Engineer: The target is a bacterial NADPH-dependent FMN reductase-like domain-containing protein.

Target sequence: MKALILDGSLEGDSLTPVAIQGMASALAGRAADAELVKLRELAIAPCAGCFGCWTRTPGECVFVDASRDVLRSYVASDIVVYVTPVTFGGYSSQLKKMLDRFIPVLDPRFIVLGSEVHHRLRYCRYPKTIGLGTLPSPDPDAERLFLNLVARNGLNVHQTVEAGVIVGVTNPASARSFADRLLDRAEVTV

Starting minibinder: MLTQVEFFRKLNAMSQEELIELAREVGVSEEEIEVAFELRDNYPSDAVNHYLQHFIMMKKGYL

A model of the two together, with the target as the first chain:
């Protein structure tokens, strides 16, 4: 089983690295081979909104940068974990930038899912999506918005997803315990 | 007011020529329309219309 951890931490983040350590340990305990990608260390341009990934280079962005290898790892993985500090309920700028570059994994055609219009899928399978946010102190409104945001991203690949926000994380063992509960809810088993 | 799905189905009932006329009416540029036709090279025939519908739905506030 292969997992991809997208590390959306920013410079000087003391919480998200601890959450990542806990998640990596929890995945290892389930015989998952985890790849960690520190997004802030990669040269990834923002999405230009051009849709050339559908019209000119189907399945790949027209711009060649580090996002190409991240997408290849994503498609090859069984699990993807979005790990990010939560700012006003949203993703970090580093994570958001990479997620916007995921358009190539979708089909330009539509399909109706329940009461909504979504894109069809390019591939026959996608990694299970899991969200893990970090906050320095309790913020129920920010947590609720983050959980909803991850759920909306999961719908883009026709998934119901699991997400959680860990508060005030300073201890890798407590981060591991939180990650284990999140993985259990997501039905990630050996 | 139509739901997103009701509006999408309304657009699906239109001919391609009708969709192009509606796209122009709501302010979709000729360049965006030309890009939609480039999809014919790599996708099934409904991709052109769905791509036009994407921009119409954006202009109408359904996306």
């Amino acid at each position: 089983m292969k997992a991809l951890i997208l590390d959306g931490s920013l410079e000087g983040d003391s919480l998200t690295p601890v959450a990542i350590q806990g998640m990596a340990s929890a995945l290892a305990g389930r015989a998952a081979d985890a790849e960690l990608v520190k997004l802030r260390e990669l040269a990834i341009a923002p999405c230009a909104g051009c849709f050339g990934c559908w019209t000119r280079t189907p399945g790949e962005c027209v711009f060649v940068d580090a996002s190409r290898d991240v997408l290849r790892s994503y498609v090859a993985s069984d699990i993807v974990v979005y790990v990010t500090p939560v700012t006003f309920g949203g993703y970090s700028s580093q994570l958001k930038k990479m997620l916007d570059r995921f358009i190539p994994v979708l089909d330009p055609r539509f399909i109706v899912l329940g009461s909504e219009v979504h894109h069809r899928l390019r591939y026959c399978r996608y990694p299970k999506t899991i969200g893990l946010g970090t906050l320095p102190s309790p913020d129920p409104d920010a947590e609720r918005l983050f959980l909803n945001l991850v759920a909306r991203n999961g719908l883009n690949v026709h998934q119901t997803v699991e997400a959680g926000v860990i508060v005030g994380v300073t201890n890798p063992a407590s981060a591991r315990s939180f990650a284990d509960r999140l993985l259990d809810r997501a039905e990630v088993t050996v | 007011m139509l739901t997103q799905v009701e509006f999408f189905r309304k657009l699906n009932a239109m001919s391609q020529e009708e969709l192009i006329e509606l796209a122009r009416e709501v302010g979709v540029s000729e360049e965006e329309i030309e890009v939609a036709f480039e999809l014919r090279d790599n996708y099934p025939s409904d991709a052109v219309n769905h791509y036009l519908q994407h921009f119409i739905m954006m202009k109408k506030g359904y996306l």

Analyst: All structures and binding changes here come from computational predictions, not measurements.

Engineer: In the first round, does F8Y weaken the interaction between binder and target?

Analyst: No, the predicted interaction is essentially unaffected. Phe8, in the binder's first helix, rests against target Phe110, Val112 and Val117, and tyrosine keeps all three contacts. The aromatic ring seems to do the work, with the hydroxyl adding little. The starting design remains the parent, our best so far.

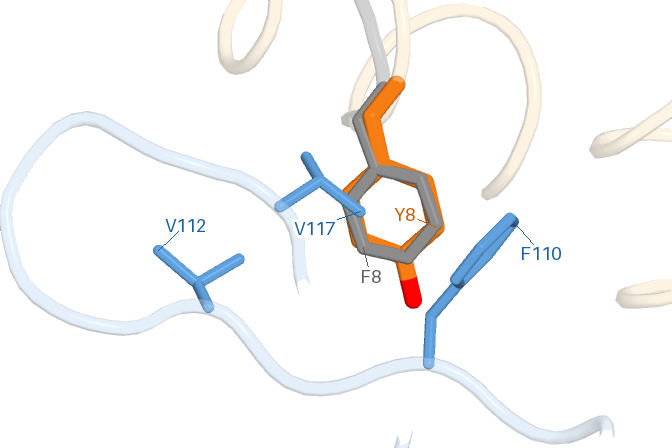
F8Y beside target Phe110, Val112 and Val117, with the old side chain gray, the new one orange and target residues blue. Only one of the repeated predictions is pictured each time, with dashes for its possible hydrogen bonds; the description keeps to bonds found in a majority of the models.

Engineer: Does Q53M help or hurt?

Analyst: It helps greatly in the prediction, and this variant becomes the parent. Gln53, in the binder's fourth helix, only grazes target Phe110, and methionine has no consistent target contact. Binder Tyr43 trades packing against target Trp54 for Asp107 and Arg122. The contacts don't explain so large a gain, which may be indirect.

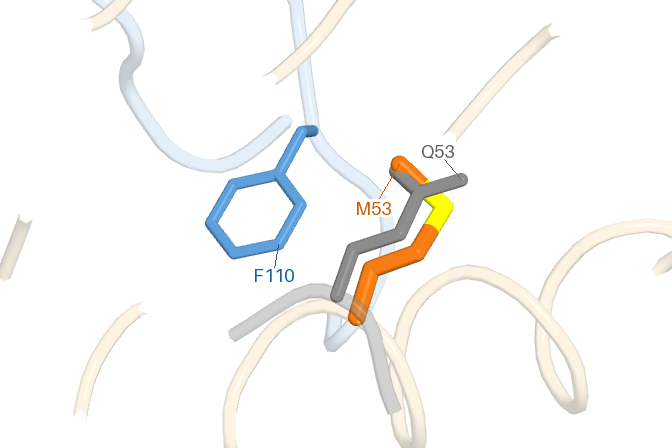
Q53M shown with target Phe110.

Engineer: Would F8Y+L39T bind better or worse than the parent?

Analyst: Much worse, as modelled, so the parent stays. Binder Tyr8 keeps the same partners. In the third helix, Leu39 lies against target Trp54 and Thr55, but the shorter, more polar threonine reaches only Thr55. Since F8Y was neutral on the starting design, L39T is the likelier cause.

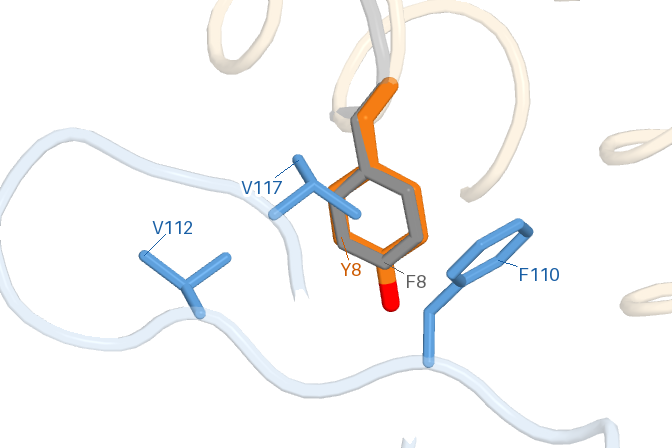
F8Y with target Phe110, Val112 and Val117.

Engineer: Does A47Q+F55N strengthen or weaken the complex?

Analyst: It is predicted to weaken it, and neither replacement is kept. Both are in the fourth helix. Binder Ala47 touches target Arg109, and glutamine also reaches Pro108. Binder Phe55 meets target Phe51, an aromatic contact that asparagine gives up. Binder Tyr43 also loses its hydrogen bond to the backbone of target Trp54. Either replacement could be responsible.

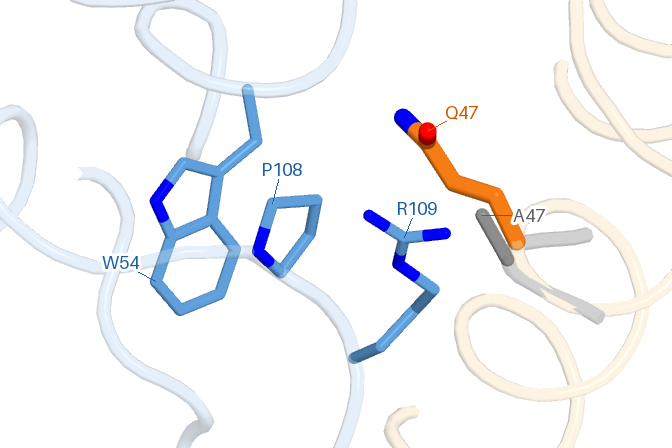
A47Q with target Trp54, Pro108 and Arg109.

Engineer: Does E38Q+H54V weaken the interaction?

Analyst: Yes, the prediction is far weaker, with no reliable bound arrangement, so we keep the parent. Glu38, in the third helix, only brushes target Thr55 and Arg56, while His54, in the fourth, sits against target Phe51 and Phe110. Valine lacks histidine's ring and hydrogen bonding, which may matter, but there are no trustworthy new contacts to check.

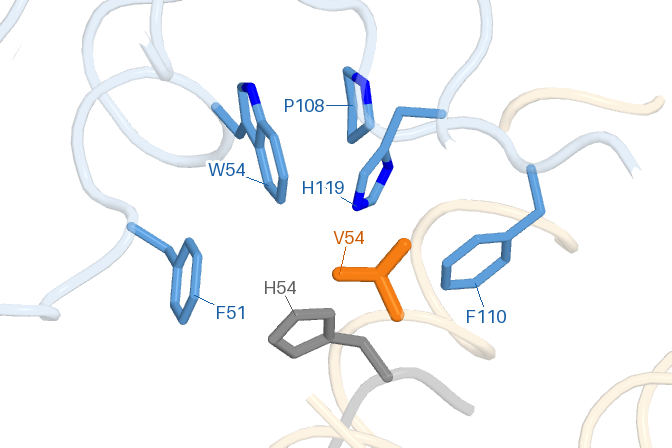
H54V with target Phe51, Phe110 and His119.

Engineer: What about P44S+L63Q: help or hurt?

Analyst: It hurts the computed binding badly and is dropped. Pro44, in the loop before the fourth helix, leans on target Arg109, which serine hardly reaches. Leu63, at the binder's tail, covers target Phe110, and glutamine lets go of it. Lost nonpolar packing and a looser loop are both plausible causes, and this pair can't separate them.

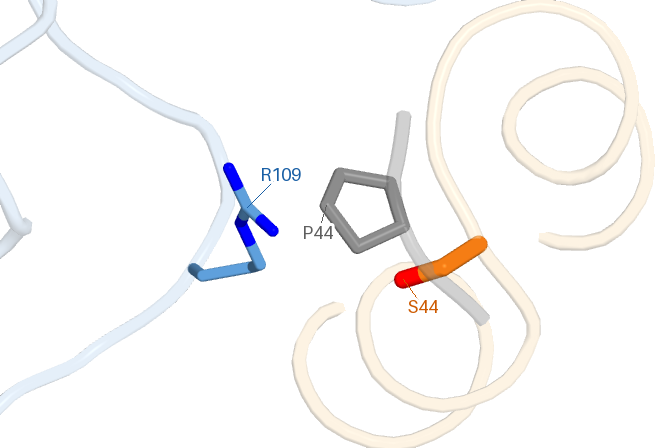
P44S near target Arg109, with the old binder laid onto the new pose.

Engineer: Would V5N+L39R bind better or worse?

Analyst: Far worse, by prediction, so the parent stands. Val5, in the first helix, fits against target Val112, Ser115 and Glu116. Asparagine keeps only Glu116 and adds a hydrogen bond to the Val117 backbone, while binder Gln4 loses its own bond there. Binder Arg39 bonds to the backbone of target Thr55 but gives up leucine's packing. The new polar contacts apparently don't repay the lost nonpolar ones.

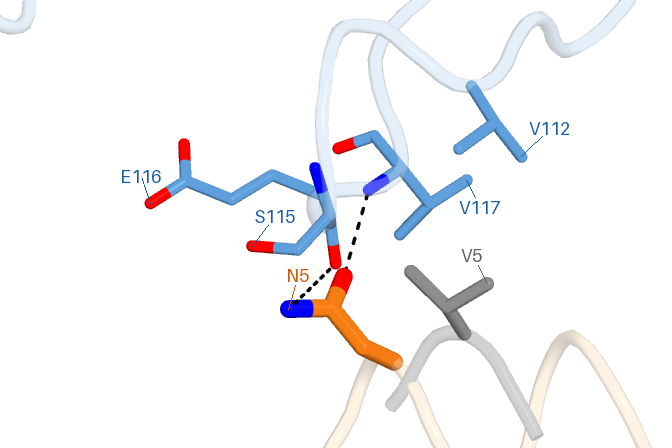
V5N with target Val112, Ser115, Glu116 and Val117.

Engineer: Does F8Y alone, now alongside Met53, strengthen or weaken the complex?

Analyst: It does neither in the prediction, and is not carried forward. The binder's ring again meets target Phe110, Val112 and Val117. That points more firmly to L39T as the source of the loss in F8Y+L39T.

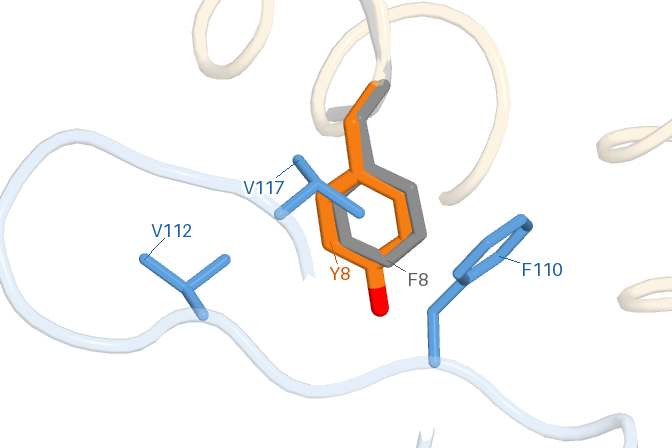
F8Y among target Phe110, Val112 and Val117.

Engineer: Does A47T+Y51L weaken the interaction?

Analyst: No, the modelled interaction is about the same, and the parent is unchanged. Binder Thr47 adds target Pro108 to alanine's Arg109 contact. Tyr51, in the fourth helix, touches target Phe51, Trp54 and Thr55, and leucine keeps the first two. A nonpolar side chain may suffice against those rings, though the replacements could offset each other.

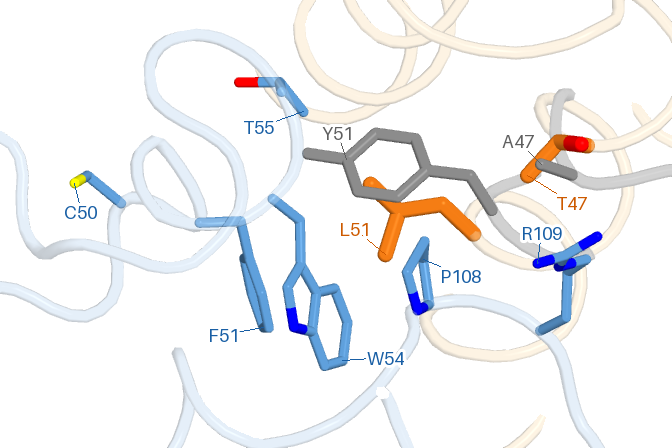
Y51L and A47T with target Phe51, Trp54, Thr55, Pro108 and Arg109.

Engineer: Does V35K+D46N help or hurt?

Analyst: Neither, as computed, so the parent stays. Val35, in the third helix, rests on target Thr55, whereas lysine only skims Cys50, Thr55 and Arg56. In the fourth helix, Asn46 still touches target Arg109 but loses aspartate's salt bridge to it. Neither the valine packing nor that bridge looks essential.

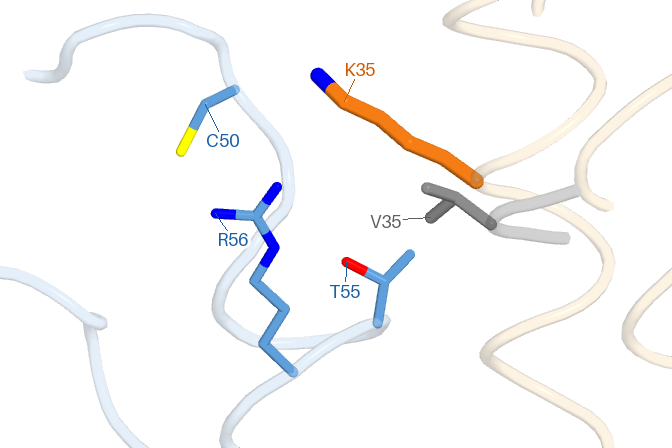
V35K with target Cys50, Thr55 and Arg56.

Engineer: Would L39T by itself bind better or worse than the parent?

Analyst: Much worse in the prediction, and it is discarded. Binder Thr39 loses target Trp54 and scarcely reaches Thr55, and binder Tyr51 comes off target Phe51. This replacement is therefore enough for a large loss. Leucine's longer nonpolar side chain probably fills this part of the interface and supports the neighboring contacts.

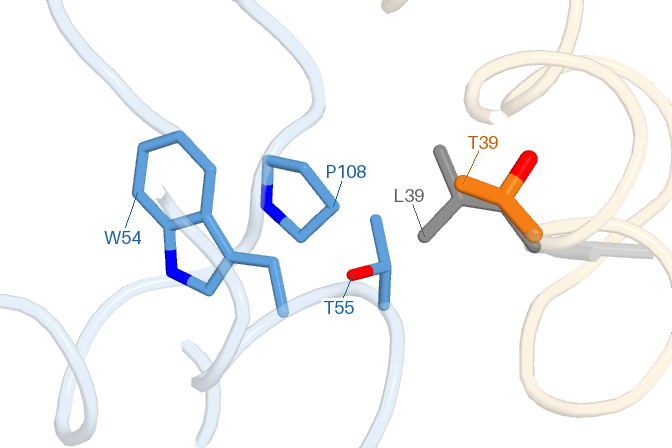
L39T with target Trp54, Thr55 and Pro108.

Engineer: Does E38D+H54D strengthen or weaken the complex?

Analyst: Neither; predicted binding holds level, and we stay with the parent. Binder Asp38 remains at the margin of target Thr55. Binder Asp54 loses target Phe51 but keeps Phe110 and gains a hydrogen bond to His119. So a ring isn't required at 54. A polar partner for His119 may compensate, something valine could not offer, though the two variants also differ at 38.

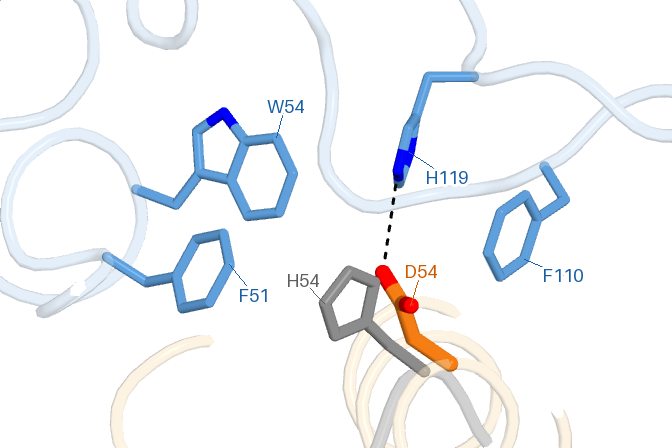
H54D with target Phe51, Phe110 and His119.

Engineer: Does A47M weaken the interaction?

Analyst: Yes, it is predicted to, and alanine stays. Binder Met47 touches target Pro108 as well as Arg109, but binder Asn42 loses target Pro58, and binder Tyr43 loses target Asp107 and its Trp54 backbone bond. Long side chains may crowd this spot, which fits the losses with methionine and glutamine. The threonine variant lost those same Tyr43 contacts without penalty, so they aren't the whole explanation.

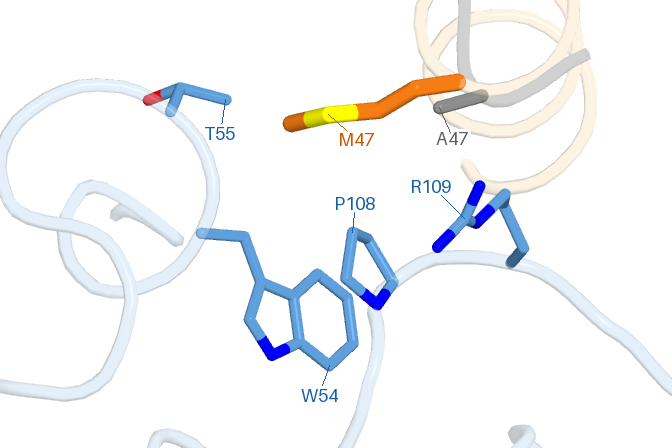
A47M with target Trp54, Thr55, Pro108 and Arg109.

Engineer: Does Y43H+Y51W help or hurt?

Analyst: It hurts severely in the model and isn't kept. The binder's loop residue Tyr43 lies against target Asp107, Pro108 and Arg122, hydrogen bonding to Arg122 and the Trp54 backbone. Histidine retains only Pro108 and the backbone bond. Binder Trp51 keeps target Phe51 and Trp54, trading Thr55 for Pro108. Histidine's shorter reach or tryptophan's bulk could each contribute.

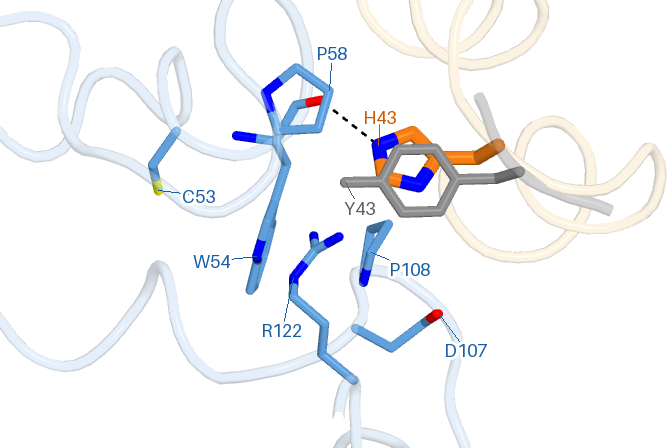
Y43H with target Trp54, Asp107, Pro108 and Arg122.

Engineer: Would V5F+Y43L bind better or worse?

Analyst: Far worse, as predicted, and no dependable complex emerges, so the parent remains. Leucine at binder position 43 cannot make tyrosine's side-chain hydrogen bonds, and phenylalanine at 5 may be too large beside target Val112, Ser115 and Glu116. Without a credible structure, both explanations are conjecture.

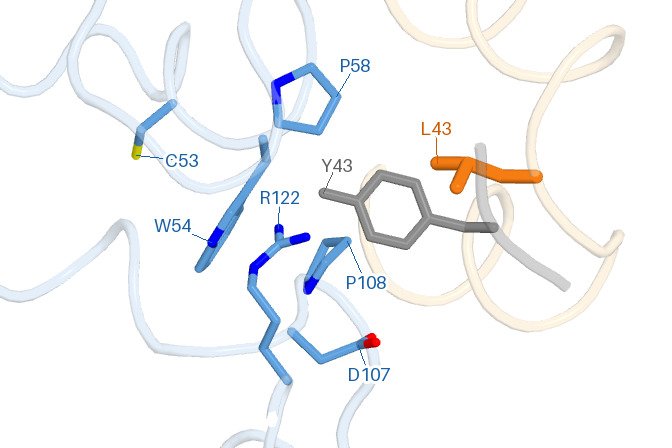
Y43L near target Trp54, Asp107, Pro108 and Arg122, with the variant laid onto the earlier design's pose.

Engineer: Does V26A+V35D strengthen or weaken the complex?

Analyst: It strengthens the modelled complex, and both replacements enter the new parent. Position 26, in the second helix, has no lasting target contact before or after. Binder Asp35 exchanges valine's packing on target Thr55 for a salt bridge with Arg56. Charge pairing is a plausible reason, since the lysine variant brought no gain, but V26A may contribute too.

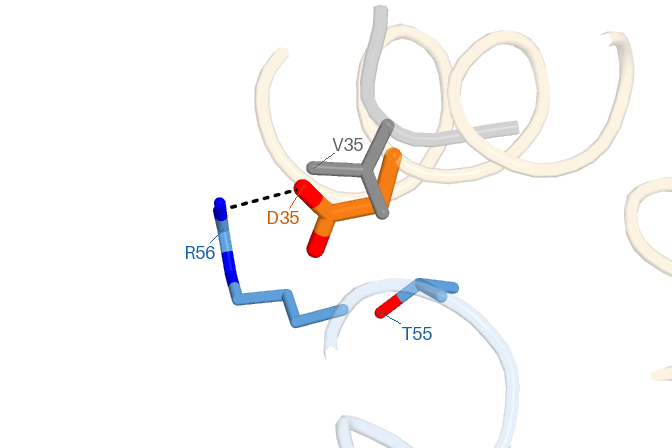
V35D with target Thr55 and Arg56.

Engineer: Does P44Y weaken the interaction?

Analyst: Yes, sharply, according to the prediction, so it is set aside. Despite its size, binder Tyr44 makes only glancing contact with target Arg109, where proline sat snugly. Binder Tyr43 loses its bond to the target Trp54 backbone, and binder Asp46 stops packing against Arg109. The large ring may disturb the loop.

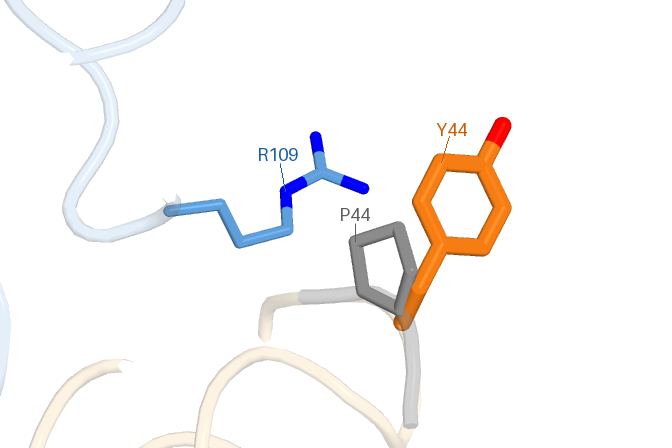
P44Y beside target Arg109.

Engineer: Does E38L+P44V help or hurt?

Analyst: It helps predicted binding, and the variant becomes the parent. Binder Glu38 had come to rest on target Thr55, and leucine covers both Thr55 and Arg56, probably using their nonpolar portions. Binder Tyr43 gains hydrogen bonds to target Asp107 and Arg109, and binder Asn42 gains one to the Thr55 backbone. Neither replacement can claim the credit alone.

Binder Val44 hardly touches target Arg109, just like serine and tyrosine, so that contact doesn't explain the differing outcomes. The bond from binder Tyr43 to target Trp54 also goes, as does binder Leu39's contact with Trp54, so neither is indispensable.

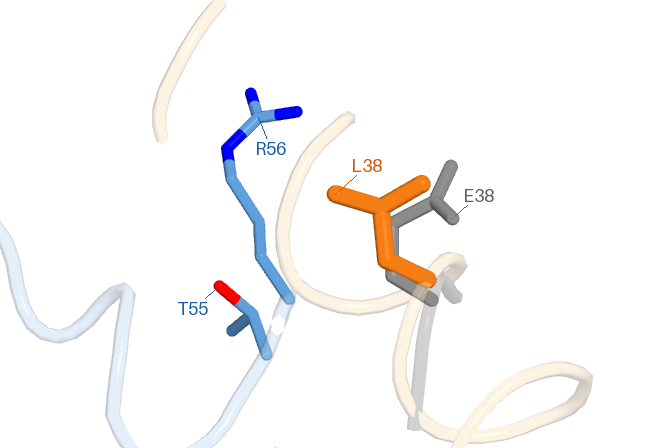
E38L with target Thr55 and Arg56.

Engineer: Which design is best overall?

Analyst: The one carrying V26A+V35D+E38L+P44V+Q53M. It has a confidently modelled interface and is predicted to bind far better than the start.

Its sequence: MLTQVEFFRKLNAMSQEELIELAREAGVSEEEIEDAFLLRDNYVSDAVNHYLMHFIMMKKGYL

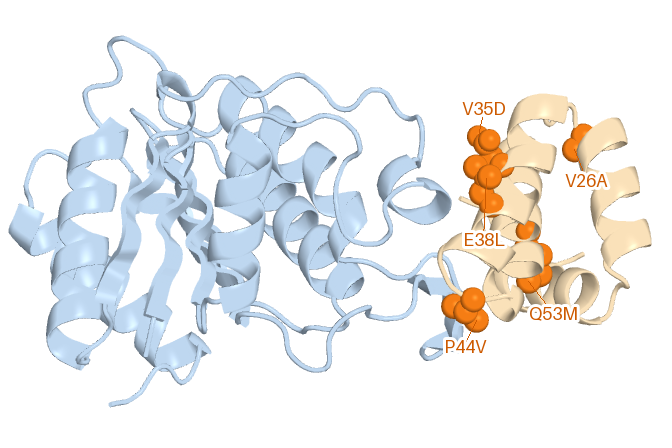
The whole final complex, with the target pale blue, the binder pale orange and side chains that differ from the start as orange spheres.

Engineer: What does this target want from a binder?

Analyst: The predictions favor nonpolar cover for two patches. Against target Phe110, Val112 and Val117, that means phenylalanine or tyrosine at binder position 8, supported by Val5, Met57 and Leu63, with binder Gln4 and His50 hydrogen bonding to the target backbone. Against target Phe51, Trp54 and Thr55, it means binder Leu39, Phe55 and tyrosine or perhaps leucine at 51.

Around those patches, they favor binder Asp35 and Leu38 facing target Arg56, binder Tyr43 reaching target Asp107 to Arg109, and a hydrogen-bonding residue at 54 for target His119. Methionine at 53 gives a large predicted gain without steady contact.

The clearest things to avoid are threonine at 39, tyrosine at 44 and a long side chain at 47. Replacing binder Val5, Tyr43, Phe55 or Leu63 also looks risky, although that evidence comes only from paired replacements.